The target is glutathione S-transferase from Actinomycetes.

Target sequence: MTTILHLALPEDWEAARATGTYTASTRGATIAQQGFMHASYDADQALRVHAFAYAGRPDVVITELDVGALAAAGLTVRAEPGDPSDPESERFPHVYGGDVPIALMSVRPGGLEALRAGLVPGPDADPLP

Starting nanobody binder, numbered sequentially: QVQLVESGGGLVQAGGTLKLSCAASGSISRFWSMAWYRQAPGKQRELVASIFFTGSISYADSVKGRFTISKDNAENTLYLRMNSLKPEDTAVYYCKAVEFEDGKYTDYWGQGTQVTVSS

A model of the two together, with the target as the first chain:
């Protein structure tokens, strides 16, 4: 089974818990504005997104989504370049089909710190101490 | 508004080396991506090398193994080291930066620097 990660601001997550539906994408943009929900393939990619787009928010909620469960609910995942003007840019999973029911999103316990502690060094990452 | 200024171009013999710089008027750590493009006379502008905010780097096939892109966040400068230059590398080289904010991409371009490789 293929799992993807999405970084949620706590205020957006709490709003979604009240309504049943999650509406945010990349920080500062909604799914409606961007046309998809931006996600990450793994912890290393998610942590690099955090460092860039979520600086100063160590309190992000780490959510997991199952690609198969998304598809069964009519939401599709596309692997797309992060920079639309550069088709060779690093690819990210983008979730298409509108706002995401929170039933399709699982919270990974321990937040950012647990995500960082579980990281296995990748080709572009420094070794963990 | 971001200003990008390229330097380091010039005339060089085939097999030579040049290092291009692109100085930004503000912090480059905020850019979604930065890249070098080039345009030879009578050709379309083409991507040479790019660096994404994650640190991921890509190169055009024609320059792999010869060119190296890098950036220095402290100096707000993007670099292109060009080794083993060929006459086919002759072009105007442009610096590009991409900003992503509020769901929108904004491109910034430098004015370009001429690289001429003689045989």
């Amino acid at each position: 089974m293929t799992t993807i990660l999405h970084l949620a601001l706590p205020e957006d997550w709490e709003a979604a818990r009240a309504t049943g539906t999650y509406t945010a994408s990349t920080r500062g943009a909604t799914i409606a504005q961007q046309g998809f929900m931006h996600a990450s393939y793994d912890a290393d990619q998610a942590l690099r997104v955090h460092a860039f787009a979520y600086a100063g928010r160590p309190d992000v909620v780490i959510t997991e989504l199952d690609v198969g469960a998304l598809a069964a609910a009519g939401l599709t995942v596309r692997a797309e370049p992060g920079d639309p003007s550069d088709p060779e840019s690093e690819r990210f999973p983008h979730v298409y089909g509108g706002d995401v029911p929170i039933a399709l999103m699982s919270v990974r316990p321990g937040g950012l710190e647990a995500l960082r502690a579980g990281l296995v060094p990748g080709p572009d990452a420094d070794p963990l101490p | 508004q971001v200003q990008l200024v390229e330097s380091g171009g010039g005339l060089v013999q085939a097999g030579g080396t040049l290092k291009l710089s692109c100085a930004a008027s503000g912090s480059i750590s905020r850019f979604w991506s930065m890249a070098w493009y080039r345009q030879a006379p009578g050709k379309q502008r083409e991507l040479v090398a790019s660096i994404f905010f994650t640190g991921s780097i890509s190169y055009a096939d024609s320059v792999k193994g010869r060119f190296t892109i890098s950036k220095d966040n402290a100096e707000n400068t993007l670099y292109l080291r060009m080794n083993s230059l060929k006459p086919e590398d002759t072009a105007v080289y442009y610096c590009k930066a991409v900003e992503f904010e509020d769901g929108k991409y904004t491109d910034y371009w430098g004015q370009g620097t001429q690289v001429t490789v003689s045989s």

All structures and binding outcomes here are computed rather than measured.

Problem: The first candidate changes the binder's S to R at position 29 (CDR1) and F to W at position 52 (CDR2). The serine grazes target F52, while the phenylalanine lies against target G82, D83, S89, E90 and F92. What would you expect this to do to binding?

Solution: Probably weaken it greatly, so the starting design remains the running best. No reliable pose emerges. Tryptophan may crowd its site, but the replacements cannot be judged separately.

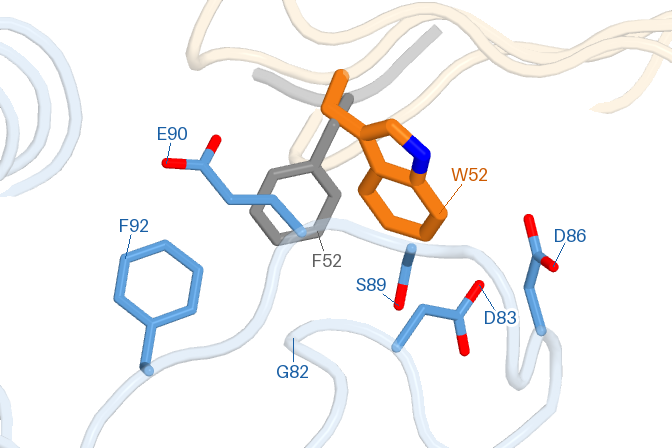
F to W at position 52 near target G82, D83, E90 and F92, with the old side chain gray, the new orange and the target blue. Each close-up shows one of several predicted models, with close polar atoms joined by dashes; only those that persist from model to model count as bonds in the text.

Problem: Next come S to H at position 33 (CDR1) and S to Y at position 56 (CDR2). These serines respectively hydrogen-bond to target D83 and touch target E90. Could you say whether the change is predicted to be favourable?

Solution: No, unfavourable, and the model cannot place this candidate confidently. Either ring might be too bulky for a serine's spot.

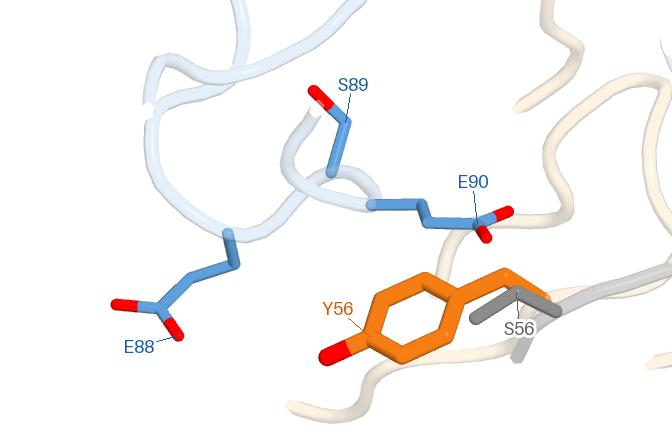
S to Y at position 56 beside target E88, S89 and E90.

Problem: Binder T54, in CDR2, touches target R48 and E90 and hydrogen-bonds to the latter. Is predicted binding worse or better with T to E at position 54?

Solution: Much worse, with no dependable pose. Glutamate probably trades a hydrogen bond for repulsion from E90, despite the positive R48 nearby.

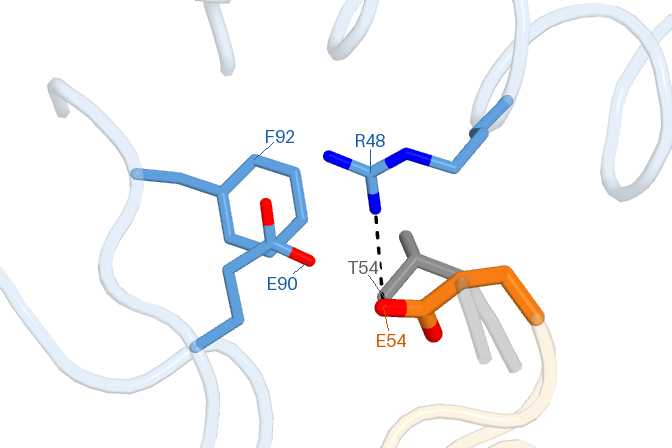
T to E at position 54 among target R48, E90 and F92.

Problem: Binder F53, in CDR2, rests on the target's helical V49 and F52. Is predicted binding lost with F to L at position 53?

Solution: Yes, it declines sharply, and the pose becomes uncertain. Leucine is also hydrophobic, so this patch seems to need the size or flat face of a ring.

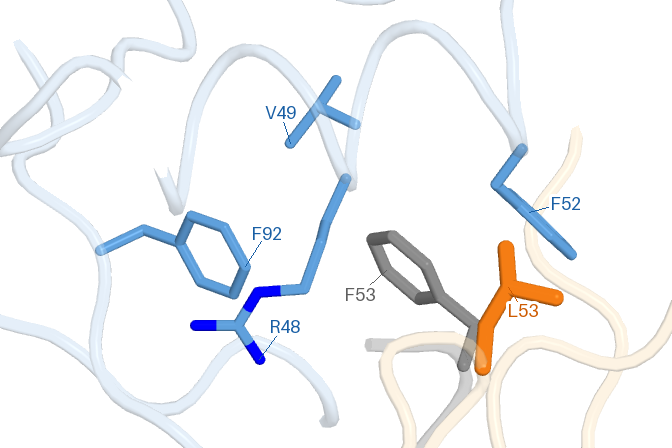
F to L at position 53, overlaid on the earlier pose, with target R48, V49, F52 and F92.

Problem: Binder S56 touches target E90. Would you estimate that S to R at position 56 alone improves, impairs or maintains binding?

Solution: It likely impairs it. Arginine still touches E90 but forms no salt bridge, so it may add bulk without any reward for its charge.

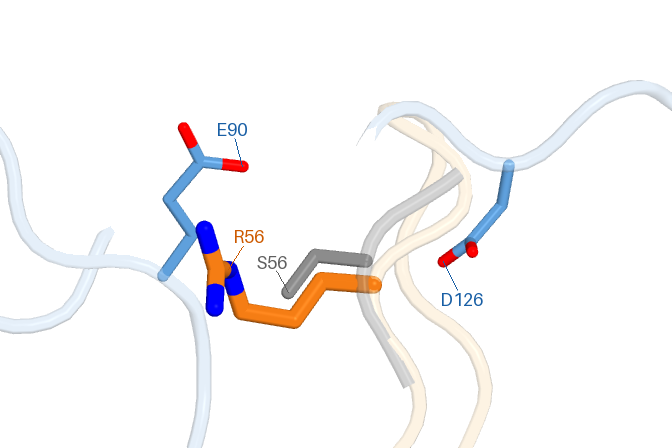
S to R at position 56 with target E90 and D126.

Problem: Binder V98, in CDR3, just brushes target D83 and S85. Which predicted label fits V to T at position 98: beneficial, detrimental or neutral?

Solution: Beneficial, by a wide margin, making this candidate the running best. Threonine has no lasting target contact, and binder F52 stops touching target S89, so contacts do not explain the gain. A hydroxyl may suit the polar surroundings better than a methyl group.

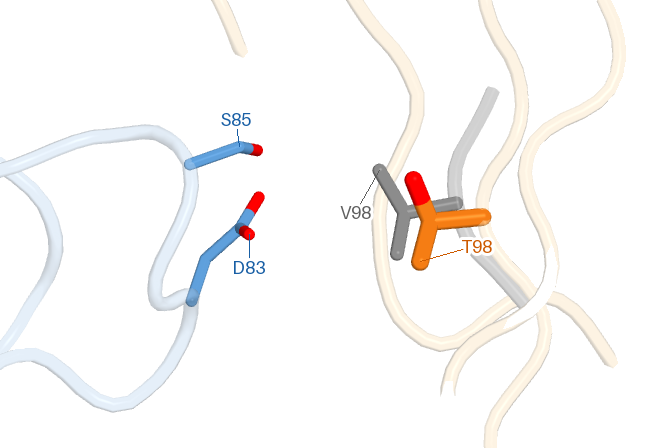
V to T at position 98 near target D83 and S85.

Problem: This candidate combines F to E at position 53 with F to Y at position 100 (CDR3). Binder F53 covers target V49 and F52, and binder F100 meets target T26, A29 and Q34. What effect on binding would you expect?

Solution: Probably a severe weakening, and no trustworthy pose is found. Placing a charge on the hydrophobic patch is a plausible cause, though tyrosine's share is unknown.

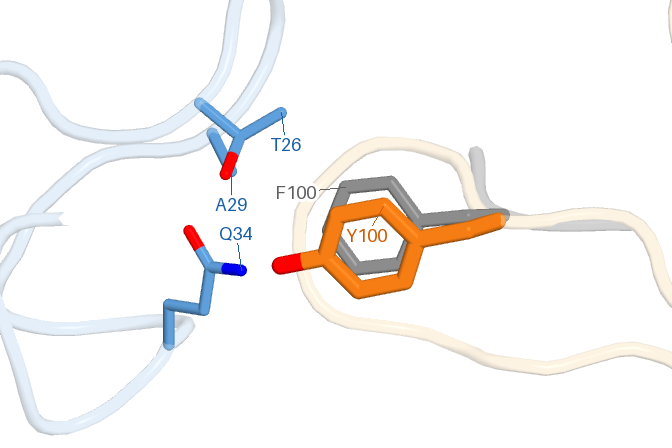
F to Y at position 100, overlaid on the earlier pose, with target T26, A29 and Q34.

Problem: Binder I57, in CDR2, has no persistent target contact, while binder Y105, in CDR3, leans on target P84. Is I to T at position 57 with Y to F at position 105 predicted to be favourable?

Solution: Yes, favourable, and both enter the running best. T57 still makes no steady contact, and F105 keeps P84, suggesting the tyrosine hydroxyl is dispensable. Binder S56 gains a hydrogen bond to target E90, and binder T54 swaps its hydrogen bond to target R48 for one involving the backbone. CDR2 may settle better, but neither replacement can be credited alone.

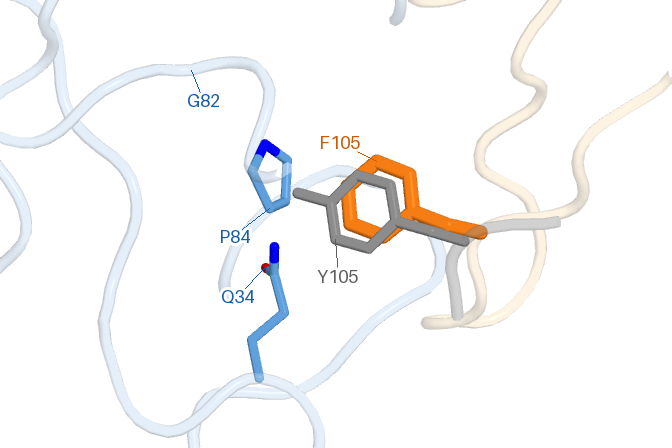
Y to F at position 105 with target Q34, G82 and P84.

Problem: Binder F52 now sits against target G82, D83 and F92. Is modelled binding worse or better with F to L at position 52?

Solution: Better, and the running best takes this replacement. Leucine keeps those partners, while binder S33 now presses against target D83 and binder F53 reaches target F92. Binder S56 loses its hydrogen bond to target E90, and binder S58 its contact with target E88. A smaller side chain may let its neighbours approach, consistent with the tryptophan candidate's poor showing.

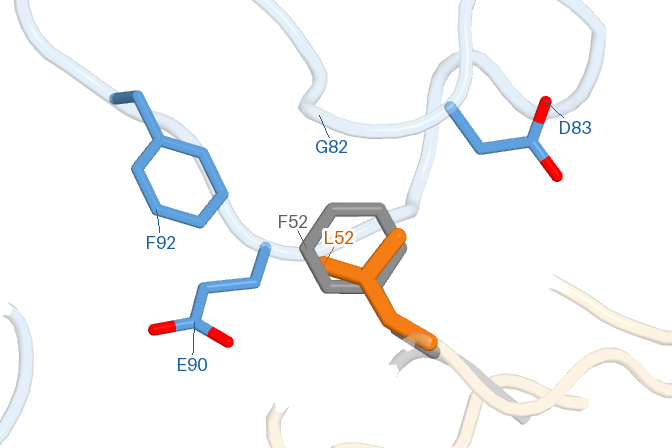
F to L at position 52 among target G82, D83, E90 and F92.

Problem: Binder F100 lies against target T26, A29 and Q34. Is predicted binding lost with F to E at position 100?

Solution: Yes, it falls steeply. The binder adopts a different pose, in which glutamate has no stable target contact. The phenyl ring probably anchors CDR3 on this uncharged patch.

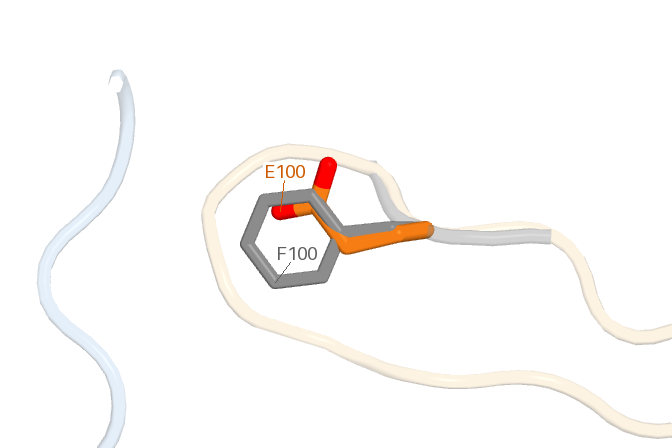
F to E at position 100, with the old binder overlaid on the new pose.

Problem: Binder S29 skims target F52, and binder K96, at the base of CDR3, hydrogen-bonds to target S85. Is S to E at position 29 with K to S at position 96 likely to improve, impair or maintain binding?

Solution: Likely to impair it. E29 remains marginal, and S96 loses the hydrogen bond. That loss could matter, as could making the binder more negative against an acidic site; the pair leaves this unresolved.

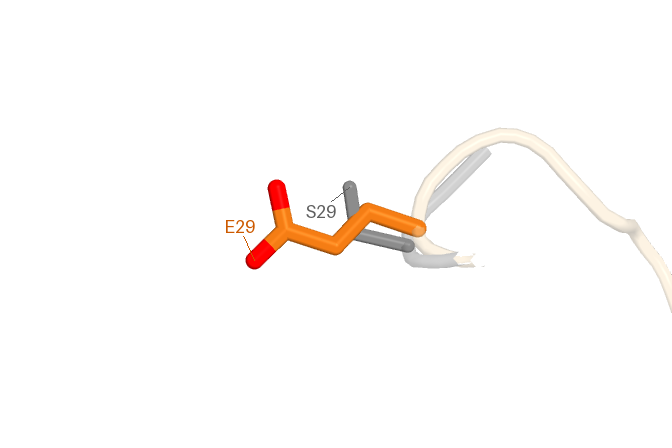
S to E at position 29 of the binder.

Problem: Binder F31, in CDR1, grazes target F52, and binder S58, in CDR2, hydrogen-bonds to target D86. Is F to Y at position 31 with S to R at position 58 predicted to be beneficial, detrimental or neutral?

Solution: Detrimental. Y31 stays peripheral, while R58 forms salt bridges with target D86 and E88 and lies against E88 and S89. Binder T54 gains contact with target F92, but binder S33 loses its packing on target D83. Exposed salt bridges may not repay that shift, though either replacement could be responsible.

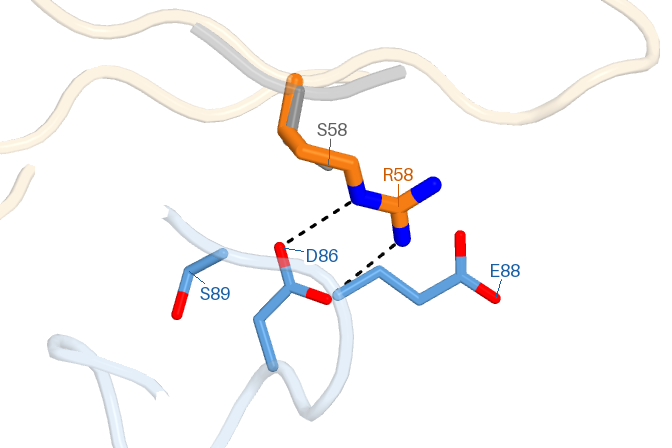
S to R at position 58 with target D86, E88 and S89.

Problem: Given binder S58's hydrogen bond to target D86, what would you expect S to T at position 58 to do to binding?

Solution: Probably little, so the running best keeps serine. Threonine retains the bond and adds packing on target D86 and E88, perhaps offset by binder S33 no longer packing on target D83.

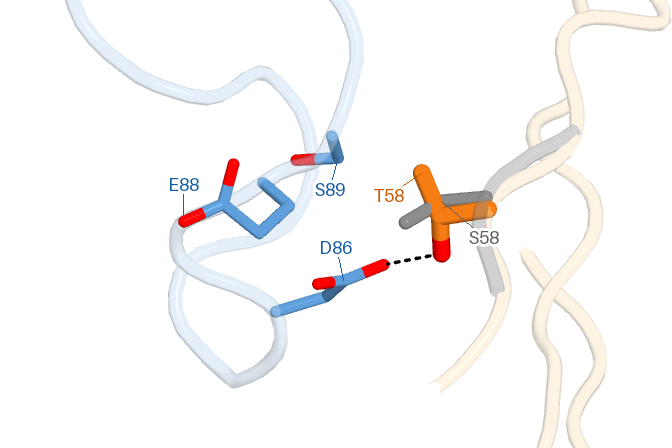
S to T at position 58 with target D86, E88 and S89.

Problem: Binder D102, in CDR3, lightly touches target G28, A29 and Q33. Could you say whether D to N at position 102 is predicted to be favourable?

Solution: It is roughly neutral and is not carried forward. Asparagine makes the same faint contacts, suggesting that charge matters little here.

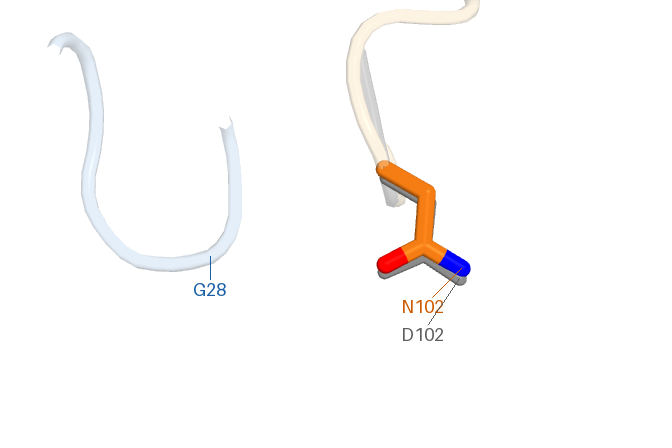
D to N at position 102 near target G28.

Problem: Binder F31 makes only glancing contact with target F52. Is predicted binding worse or better with F to I at position 31?

Solution: Worse. Isoleucine grazes the same residue, but binder W32 loses contact with target T26, and binder F100 with target A29. The phenylalanine may help position these neighbouring rings.

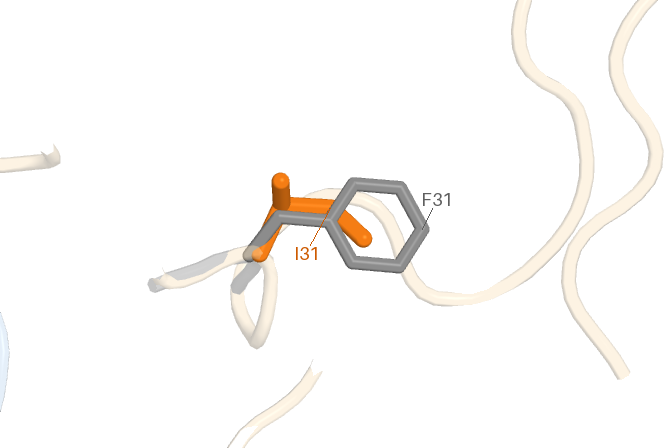
F to I at position 31 of the binder.

Problem: In the binder's CDR3, D102 brushes target G28, A29 and Q33, and K104 has no regular partner on the target. Is predicted binding lost with D to G at position 102 and K to V at position 104?

Solution: No, it is about preserved, and the running best stands. Glycine keeps the light contacts and valine gains none, so both positions appear tolerant.

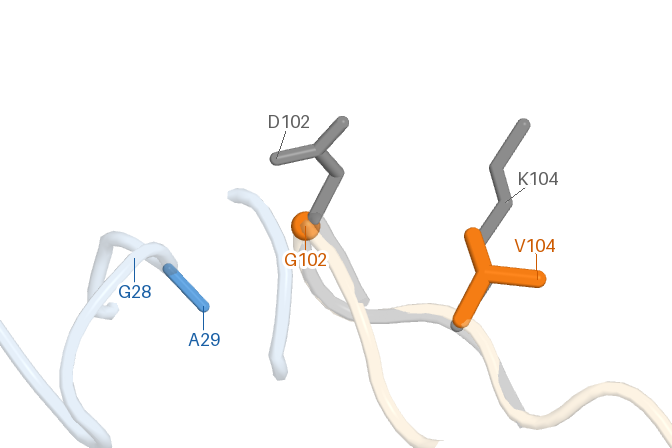
D to G at position 102 and K to V at position 104, near target G28 and A29.

The best design overall carries F to L at position 52, I to T at position 57, V to T at position 98 and Y to F at position 105. It is predicted to bind far better than the start, with a confidently modelled interface.

Final sequence: QVQLVESGGGLVQAGGTLKLSCAASGSISRFWSMAWYRQAPGKQRELVASILFTGSTSYADSVKGRFTISKDNAENTLYLRMNSLKPEDTAVYYCKATEFEDGKFTDYWGQGTQVTVSS

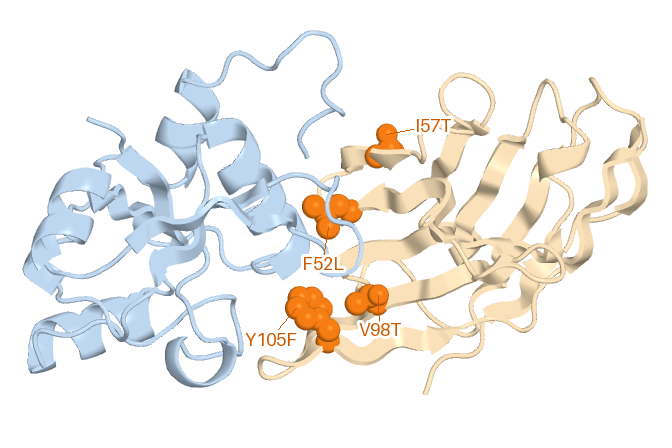
The final complex, with the target pale blue, the binder pale orange and changed side chains as orange spheres.

The predictions favor a binder with well-fitted aromatic anchors: F53 on target V49, F52 and F92, and F100 on target T26, A29 and Q34. Binder W32 also covers target T26 and F52, F105 rests on target P84, and F31 seems to lend indirect support. Binder position 52 prefers leucine to phenylalanine, and position 98 prefers threonine to valine.

The target's acidic loop is met mostly by small hydroxyl side chains: binder S33 bonds to D83, S50 and S58 to D86, and T54 to E90, while binder K96 bonds to target S85. The predictions discourage glutamate at binder positions 54 and 100, losing the ring at 31 or 53, and bulk at 56. Although the site is acidic, no candidate that adds arginine improves predicted binding.